Target, a helix-turn-helix protein from Alphaproteobacteria: MTPDQVLSIREALDLTQAELASVMGYGKAVRVSELERGARKPSPAAERLLKAYAAGYRPDDWPKVVSKKGADNG

Starting nanobody (VHH): QVQLQESGGGLVQAGSSLRLACAATGSTSSISRMGWYRQAPGKQRGMVAIIGRKGRSLYADSVKGRFTISRDNAKNTVYLQMNSLKPEDTATYYCHAVERSPGGPLGGAINYWGQGTQVTVSS

Backbone model:
Amino acid sequence: MTPDQVLSIREALDLTQAELASVMGYGKAVRVSELERGARKPSPAAERLLKAYAAGYRPDDWPKVVSKKGADNG
Amino acid sequence: QVQLQESGGGLVQAGSSLRLACAATGSTSSISRMGWYRQAPGKQRGMVAIIGRKGRSLYADSVKGRFTISRDNAKNTVYLQMNSLKPEDTATYYCHAVERSPGGPLGGAINYWGQGTQVTVSS
């Protein structure tokens, strides 16, 4: 997985580097910055998780709907 | 509050094209990611395409090369150009938008869904 592929996934999801770090289980946004600059390669597990997010997978701790749209639940 | 209105669905023959549009109205300044999802009878709702505010997009493998998502941030409108339609594309298509402040907590994001527009592709 190339640095540009990592950046493209993050920007399509409209996440900051800190937000992507959170859902990847990283402690800090700098880890994502390193991947996007090519200073570090994603591990095989991280690459698979990024590909799953790109394909639409959202884990249970992904941002949840915390409000109803007025009472409109249709 | 954000309201989403889909348009452009219909009944078409295989190989045809359709263009879906979804306009977001209301308090739209904090809209983040937008996208299209679809659900066929007996199946779970699945991602078709998503697009970030910066214009980067992702597609489900089943639609790559045939569908194109685009976004007009000035109009808060997302489009889905659907070419080379197949019977397997038959579904209710839902517009999706995420509301959040840039850099805000992920758990505070609000999802909005349209009512859906039917796309039926006959062989």

Numbering runs sequentially along each chain. Structures and the effects of changes are all inferred by computation, not measured.

The site centres on the target's helix from D4 to L13 and the loop after it. The binder's CDR2 lies along this helix, CDR1 meets target L13 and D14, and CDR3 reaches target D14, E19 and P63. Each round modifies the parent, the best design so far.

## Round 1

The predicted interaction of S57I/L106V is far weaker than the parent's. Binder S57 only grazes target A12, while L106 rests against target E19 and P63. Valine may be too short for that contact, but the variant has no reliable pose in which to check.

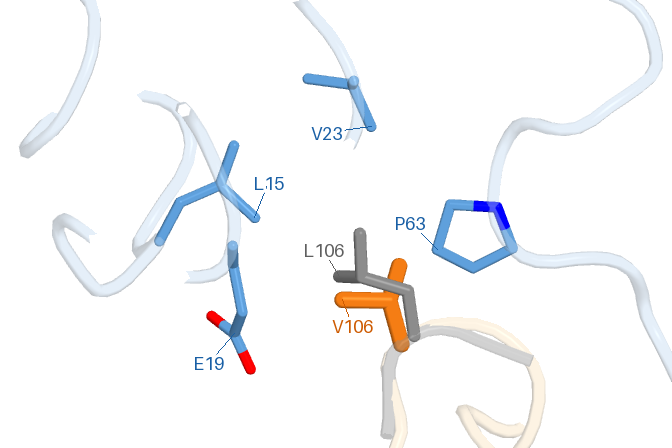
L106V overlaid on the parent's pose near target E19 and P63, with the old side chain gray, the new one orange and target residues blue. Dashes in these pictures mark polar contacts in a single prediction; some don't hold up in repeat predictions, and the text doesn't count them.

## Round 2

The predicted binding outlook for G52T/G108P is negative. Binder G52 hydrogen-bonds to target A12, backbone to backbone, an approach that a side chain could obstruct. G108 has no steady contact, though proline would restrict CDR3. No dependable pose emerges, and either change could be responsible.

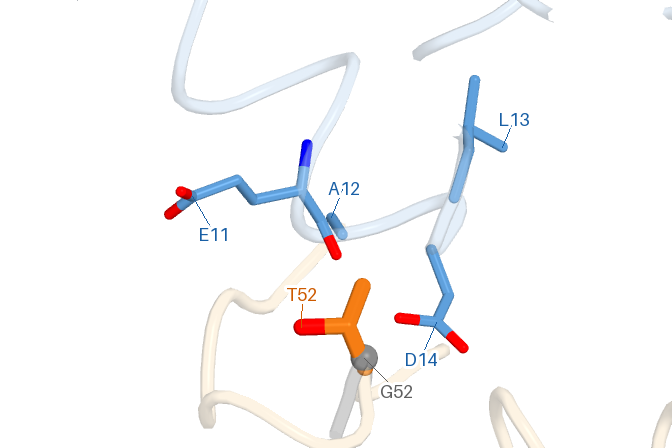
G52T overlaid on the parent's pose beside target A12 and L13.

## Round 3

I read R56Y/R100Y as a large loss for predicted binding. Binder R56 forms salt bridges with target D4 and E11 and a hydrogen bond with S8. R100 pairs with target E19 and bonds to the D14 backbone. The variant's placement is uncertain, but tyrosines cannot supply the positive charge that suits these acidic patches.

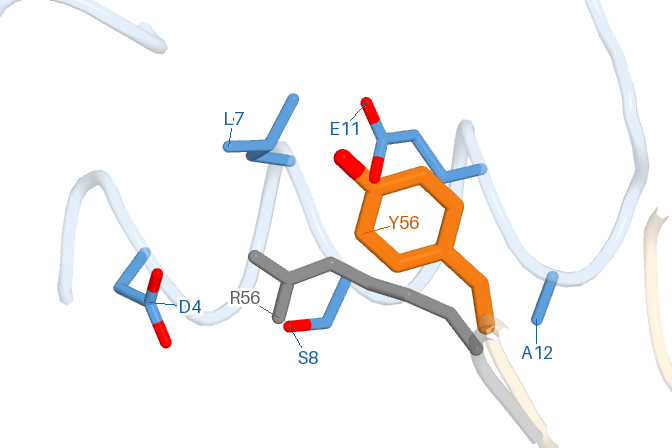
R56Y overlaid on the parent's pose near target D4, S8 and E11.

## Round 4

The I50N/G52I variant loses much of its predicted affinity and has no trustworthy pose. Binder I50 packs against target L13, a hydrophobic contact ill suited to asparagine. Isoleucine at 52 may also crowd the backbone bond to target A12.

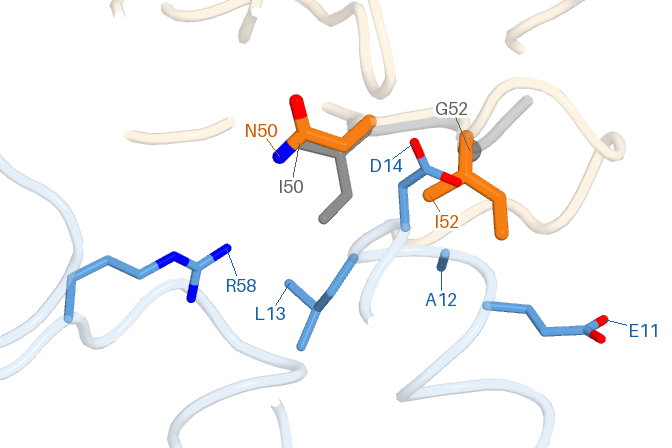
I50N/G52I overlaid on the parent's pose near target A12 and L13.

## Round 5

For R56G/L106D, predicted affinity falls steeply. Glycine removes the side chain that reaches target D4, S8 and E11, and aspartate puts a negative charge where leucine touched target E19. Both are plausible costs, though the pose is unresolved.

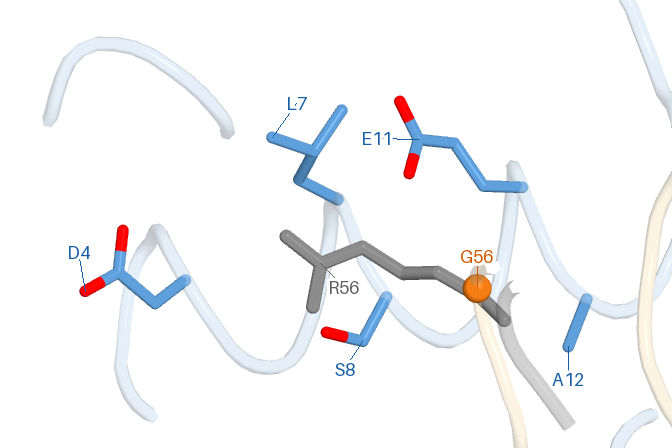
R56G with target D4, S8 and E11.

## Round 6

The modelled interaction of R53L/L58E weakens greatly. Binder R53 forms a salt bridge with target D14, which leucine cannot do. L58 sits on target I9, A12 and A54, a nonpolar patch where glutamate would be costly to bury. With no credible pose, these explanations remain inferences.

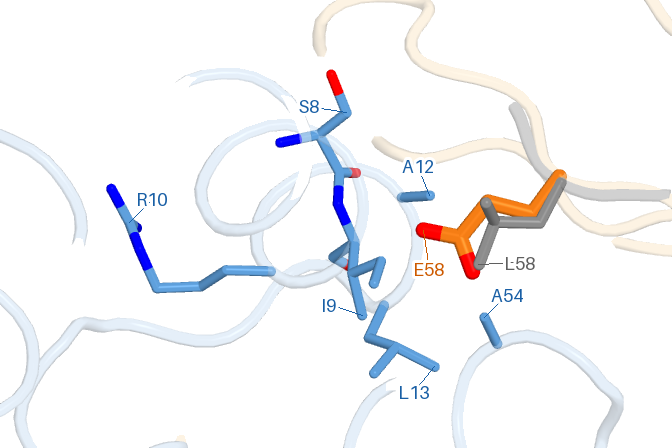
L58E overlaid on the parent's pose near target I9, A12 and A54.

## Round 7

The predicted outlook for R53S/A109L is strongly positive. Binder S53 trades the salt bridge for hydrogen bonds to target D14, while S32 loses its own bond to that residue. Where A109 only brushed target V65, L109 makes a backbone-to-backbone bond with V66, which may secure CDR3 along the target's tail. Both changes enter the parent.

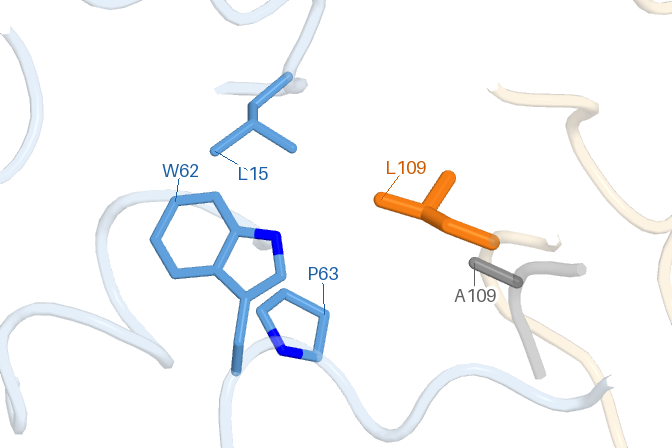
A109L with target L15, W62 and P63.

## Round 8

To my eye, S53R/P102R makes no real difference to predicted binding, so the parent stays. Binder R53 restores the salt bridge to target D14, S32 regains its hydrogen bond, and position 102 has no steady contact either way. Position 53 apparently accepts both polar residues, which points to A109L for the previous gain, unless P102R masks a cost.

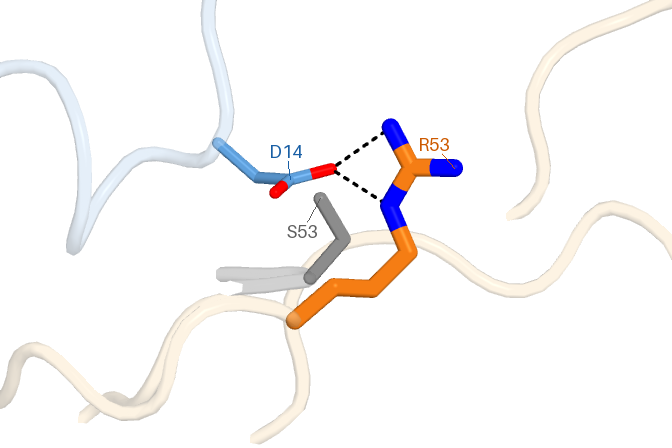
S53R beside target D14.

## Round 9

The S32G/G104A variant gains predicted affinity. Binder S32 packed against target D14, whereas glycine hardly reaches it, and position 104 has no steady contact before or after. The contacts do not explain the gain. Both changes carry forward.

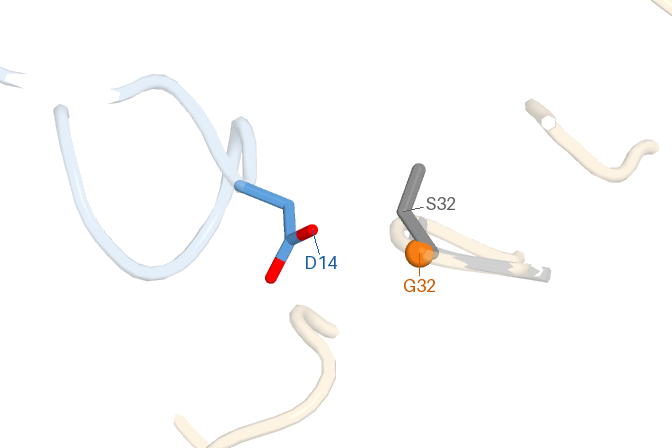
S32G beside target D14.

## Round 10

For L109F/Y112D, predicted affinity rises. In the current parent, binder L109 packs on target P63 and bonds to the V65 backbone. Phenylalanine keeps these contacts, reaches target L15 and adds a backbone bond to P63, suggesting that the ring fills this hydrophobic spot better. D112 forms a salt bridge with target K68, where tyrosine had no lasting partner. Either could contribute, and both join the parent.

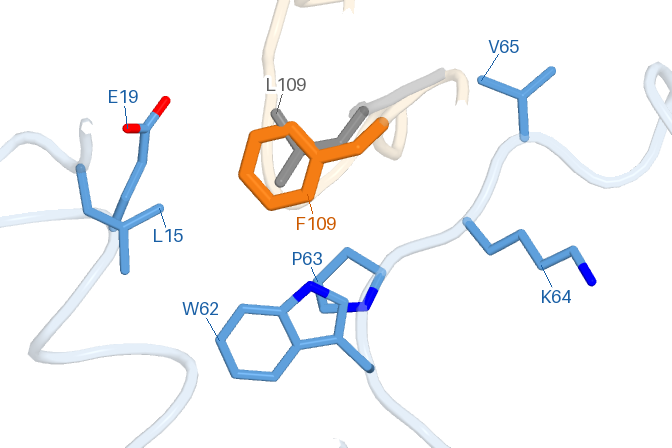
L109F with target L15, P63 and V65.

## Round 11

The computed interaction of R33Y/S53R is much weaker than the parent's. Binder R33 hydrogen-bonds to the backbones of target L13 and G74, despite the like charge of target R58 nearby. Tyrosine still packs on L13 and bonds to R58, but drops those backbone bonds. Binder Y37 and H96 also lose target G74, and F109 loses its bond to P63. R53 again pairs with target D14 and seemed harmless in round 8, so I suspect R33Y.

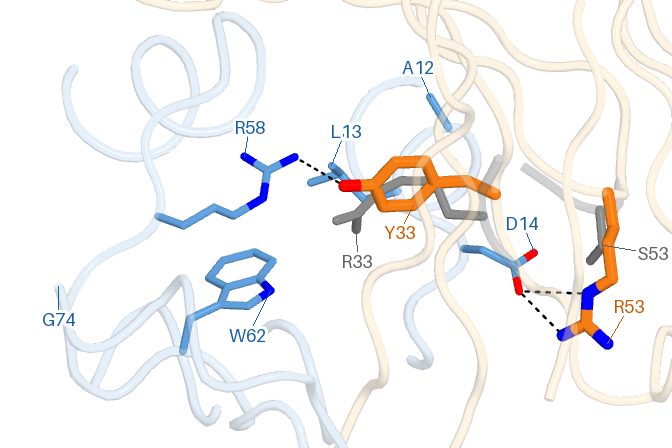
R33Y/S53R with target L13, D14, R58 and G74.

## Round 12

The predicted outlook for G32L/R33G is strongly negative. Binder L32 packs against target D14, which glycine only skimmed. G33 bonds to the target L13 backbone but loses the packing there and the link to G74. The pose shifts: binder Y37 moves from target G74 to A55 and G56, and K54 loses its salt bridge with target E11. Again, R33 looks worth more than relief from the nearby charge, though L32 may share the blame.

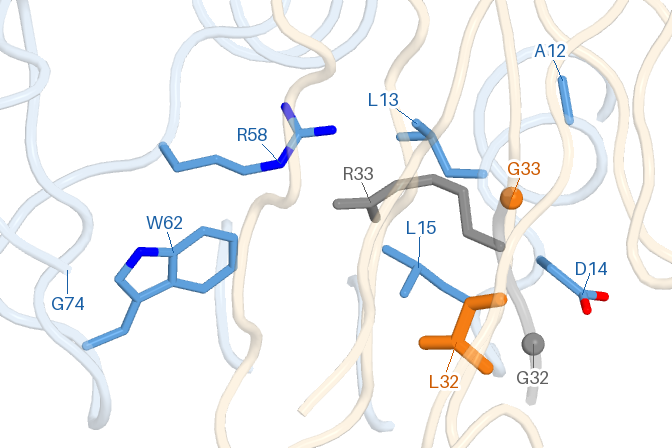
G32L/R33G with target L13, D14 and G74.

## Round 13

I count G52T/A104L as a heavy loss for predicted binding. Binder A104 only lightly touches target E19, and threonine again replaces the glycine bonded to target A12. No reliable pose results. Crowding at 52 would fit rounds 2 and 4, but A104L is not cleared.

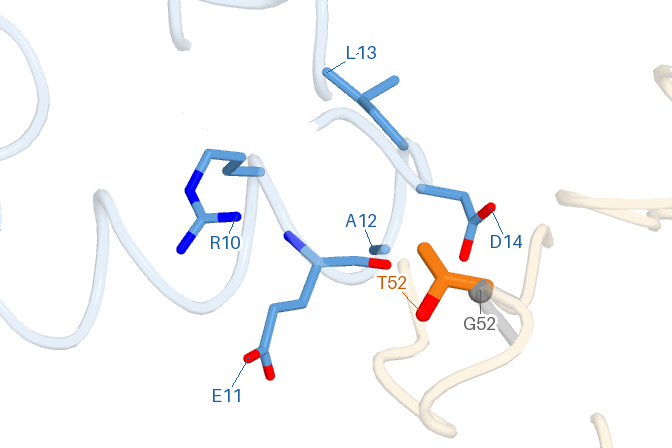
G52T overlaid on the parent's pose beside target A12 and L13.

## Round 14

The G108F/N111K variant loses considerable predicted affinity. Binder N111 packs on target A71 and D72 and hydrogen-bonds to N73 and G74, whereas lysine contacts V65 and V66 instead. F108 merely grazes target K64, where glycine skimmed P63 to V65. Binder F109 loses its backbone bonds and I110 its packing on target V65, suggesting that CDR3 and the tail slip out of register.

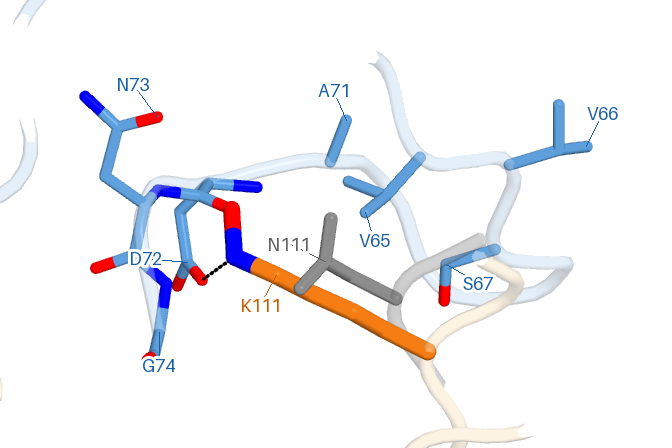
N111K with target V65, V66 and A71 to G74.

## Round 15

For R100I/S101K, predicted affinity drops sharply, and the pose is uncertain. Isoleucine can reproduce neither binder R100's salt bridge to target E19 nor its bond to the D14 backbone. S101 has only marginal contact with target V65, so losing the arginine seems the likelier cause.

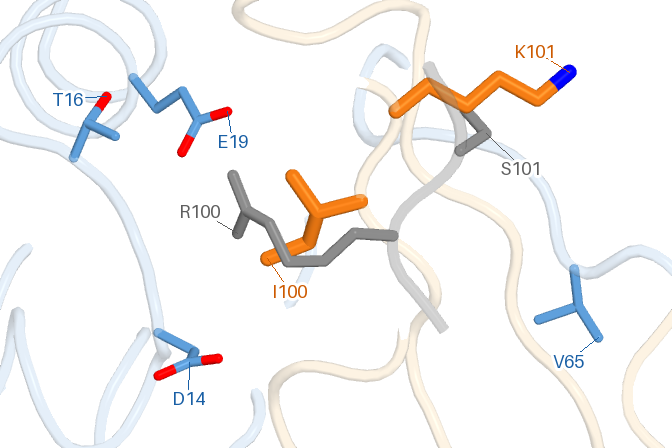
R100I/S101K with target D14, E19 and V65.

## Round 16

The predicted interaction of G52Y/L58Y is far weaker than the parent's. One ring replaces the glycine close against target A12, and the other replaces the leucine on target I9, A12 and A54. Both may be too bulky, though no convincing pose shows this.

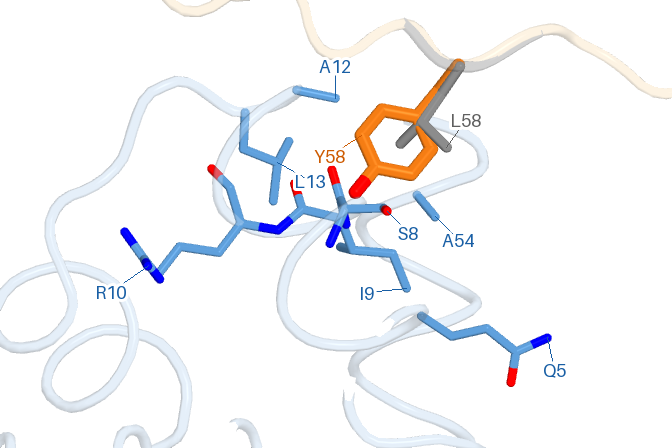
L58Y overlaid on the parent's pose near target I9, A12 and A54.

## What the target wants

The best design is the round 10 variant, S32G/R53S/G104A/A109F/Y112D relative to the start. It has a confidently modelled interface and far stronger predicted binding.

Final sequence: QVQLQESGGGLVQAGSSLRLACAATGSTSSIGRMGWYRQAPGKQRGMVAIIGSKGRSLYADSVKGRFTISRDNAKNTVYLQMNSLKPEDTATYYCHAVERSPGAPLGGFINDWGQGTQVTVSS

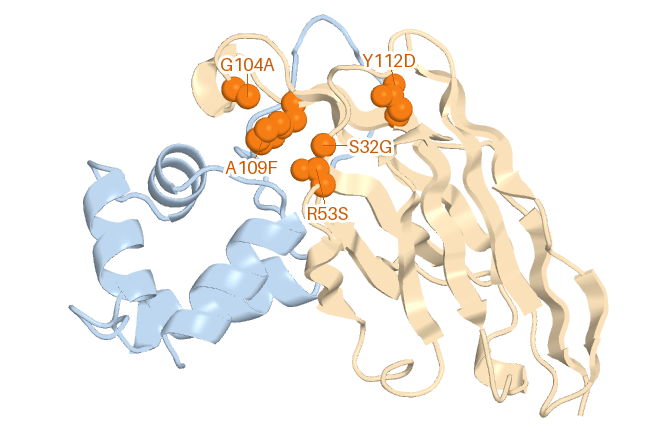
The final complex, target pale blue and binder pale orange, with side chains that differ from the start as orange spheres.

Because changes came in pairs, preferences at single positions are inferences. Along the target's first helix, the predictions favor glycine at binder 52 against A12, with aliphatic I50 and L58 on the nonpolar face. They favor positive side chains facing the acids: binder K54 and R56 at target E11, and R100 at E19. Binder R33 appears to link target L13 and G74, while position 53 takes serine or arginine beside target D14.

Along the target's tail, they favor a large hydrophobic residue at binder 109, with phenylalanine reaching L15 and P63. Binder N111 supplies hydrogen bonds to target N73 and G74, and an acid at 112 complements target K68.

The predictions argue against adding a side chain at binder 52, putting charge or an aromatic ring at 58, replacing the arginines at 33, 56 or 100, and disturbing CDR3's backbone pairing with the tail.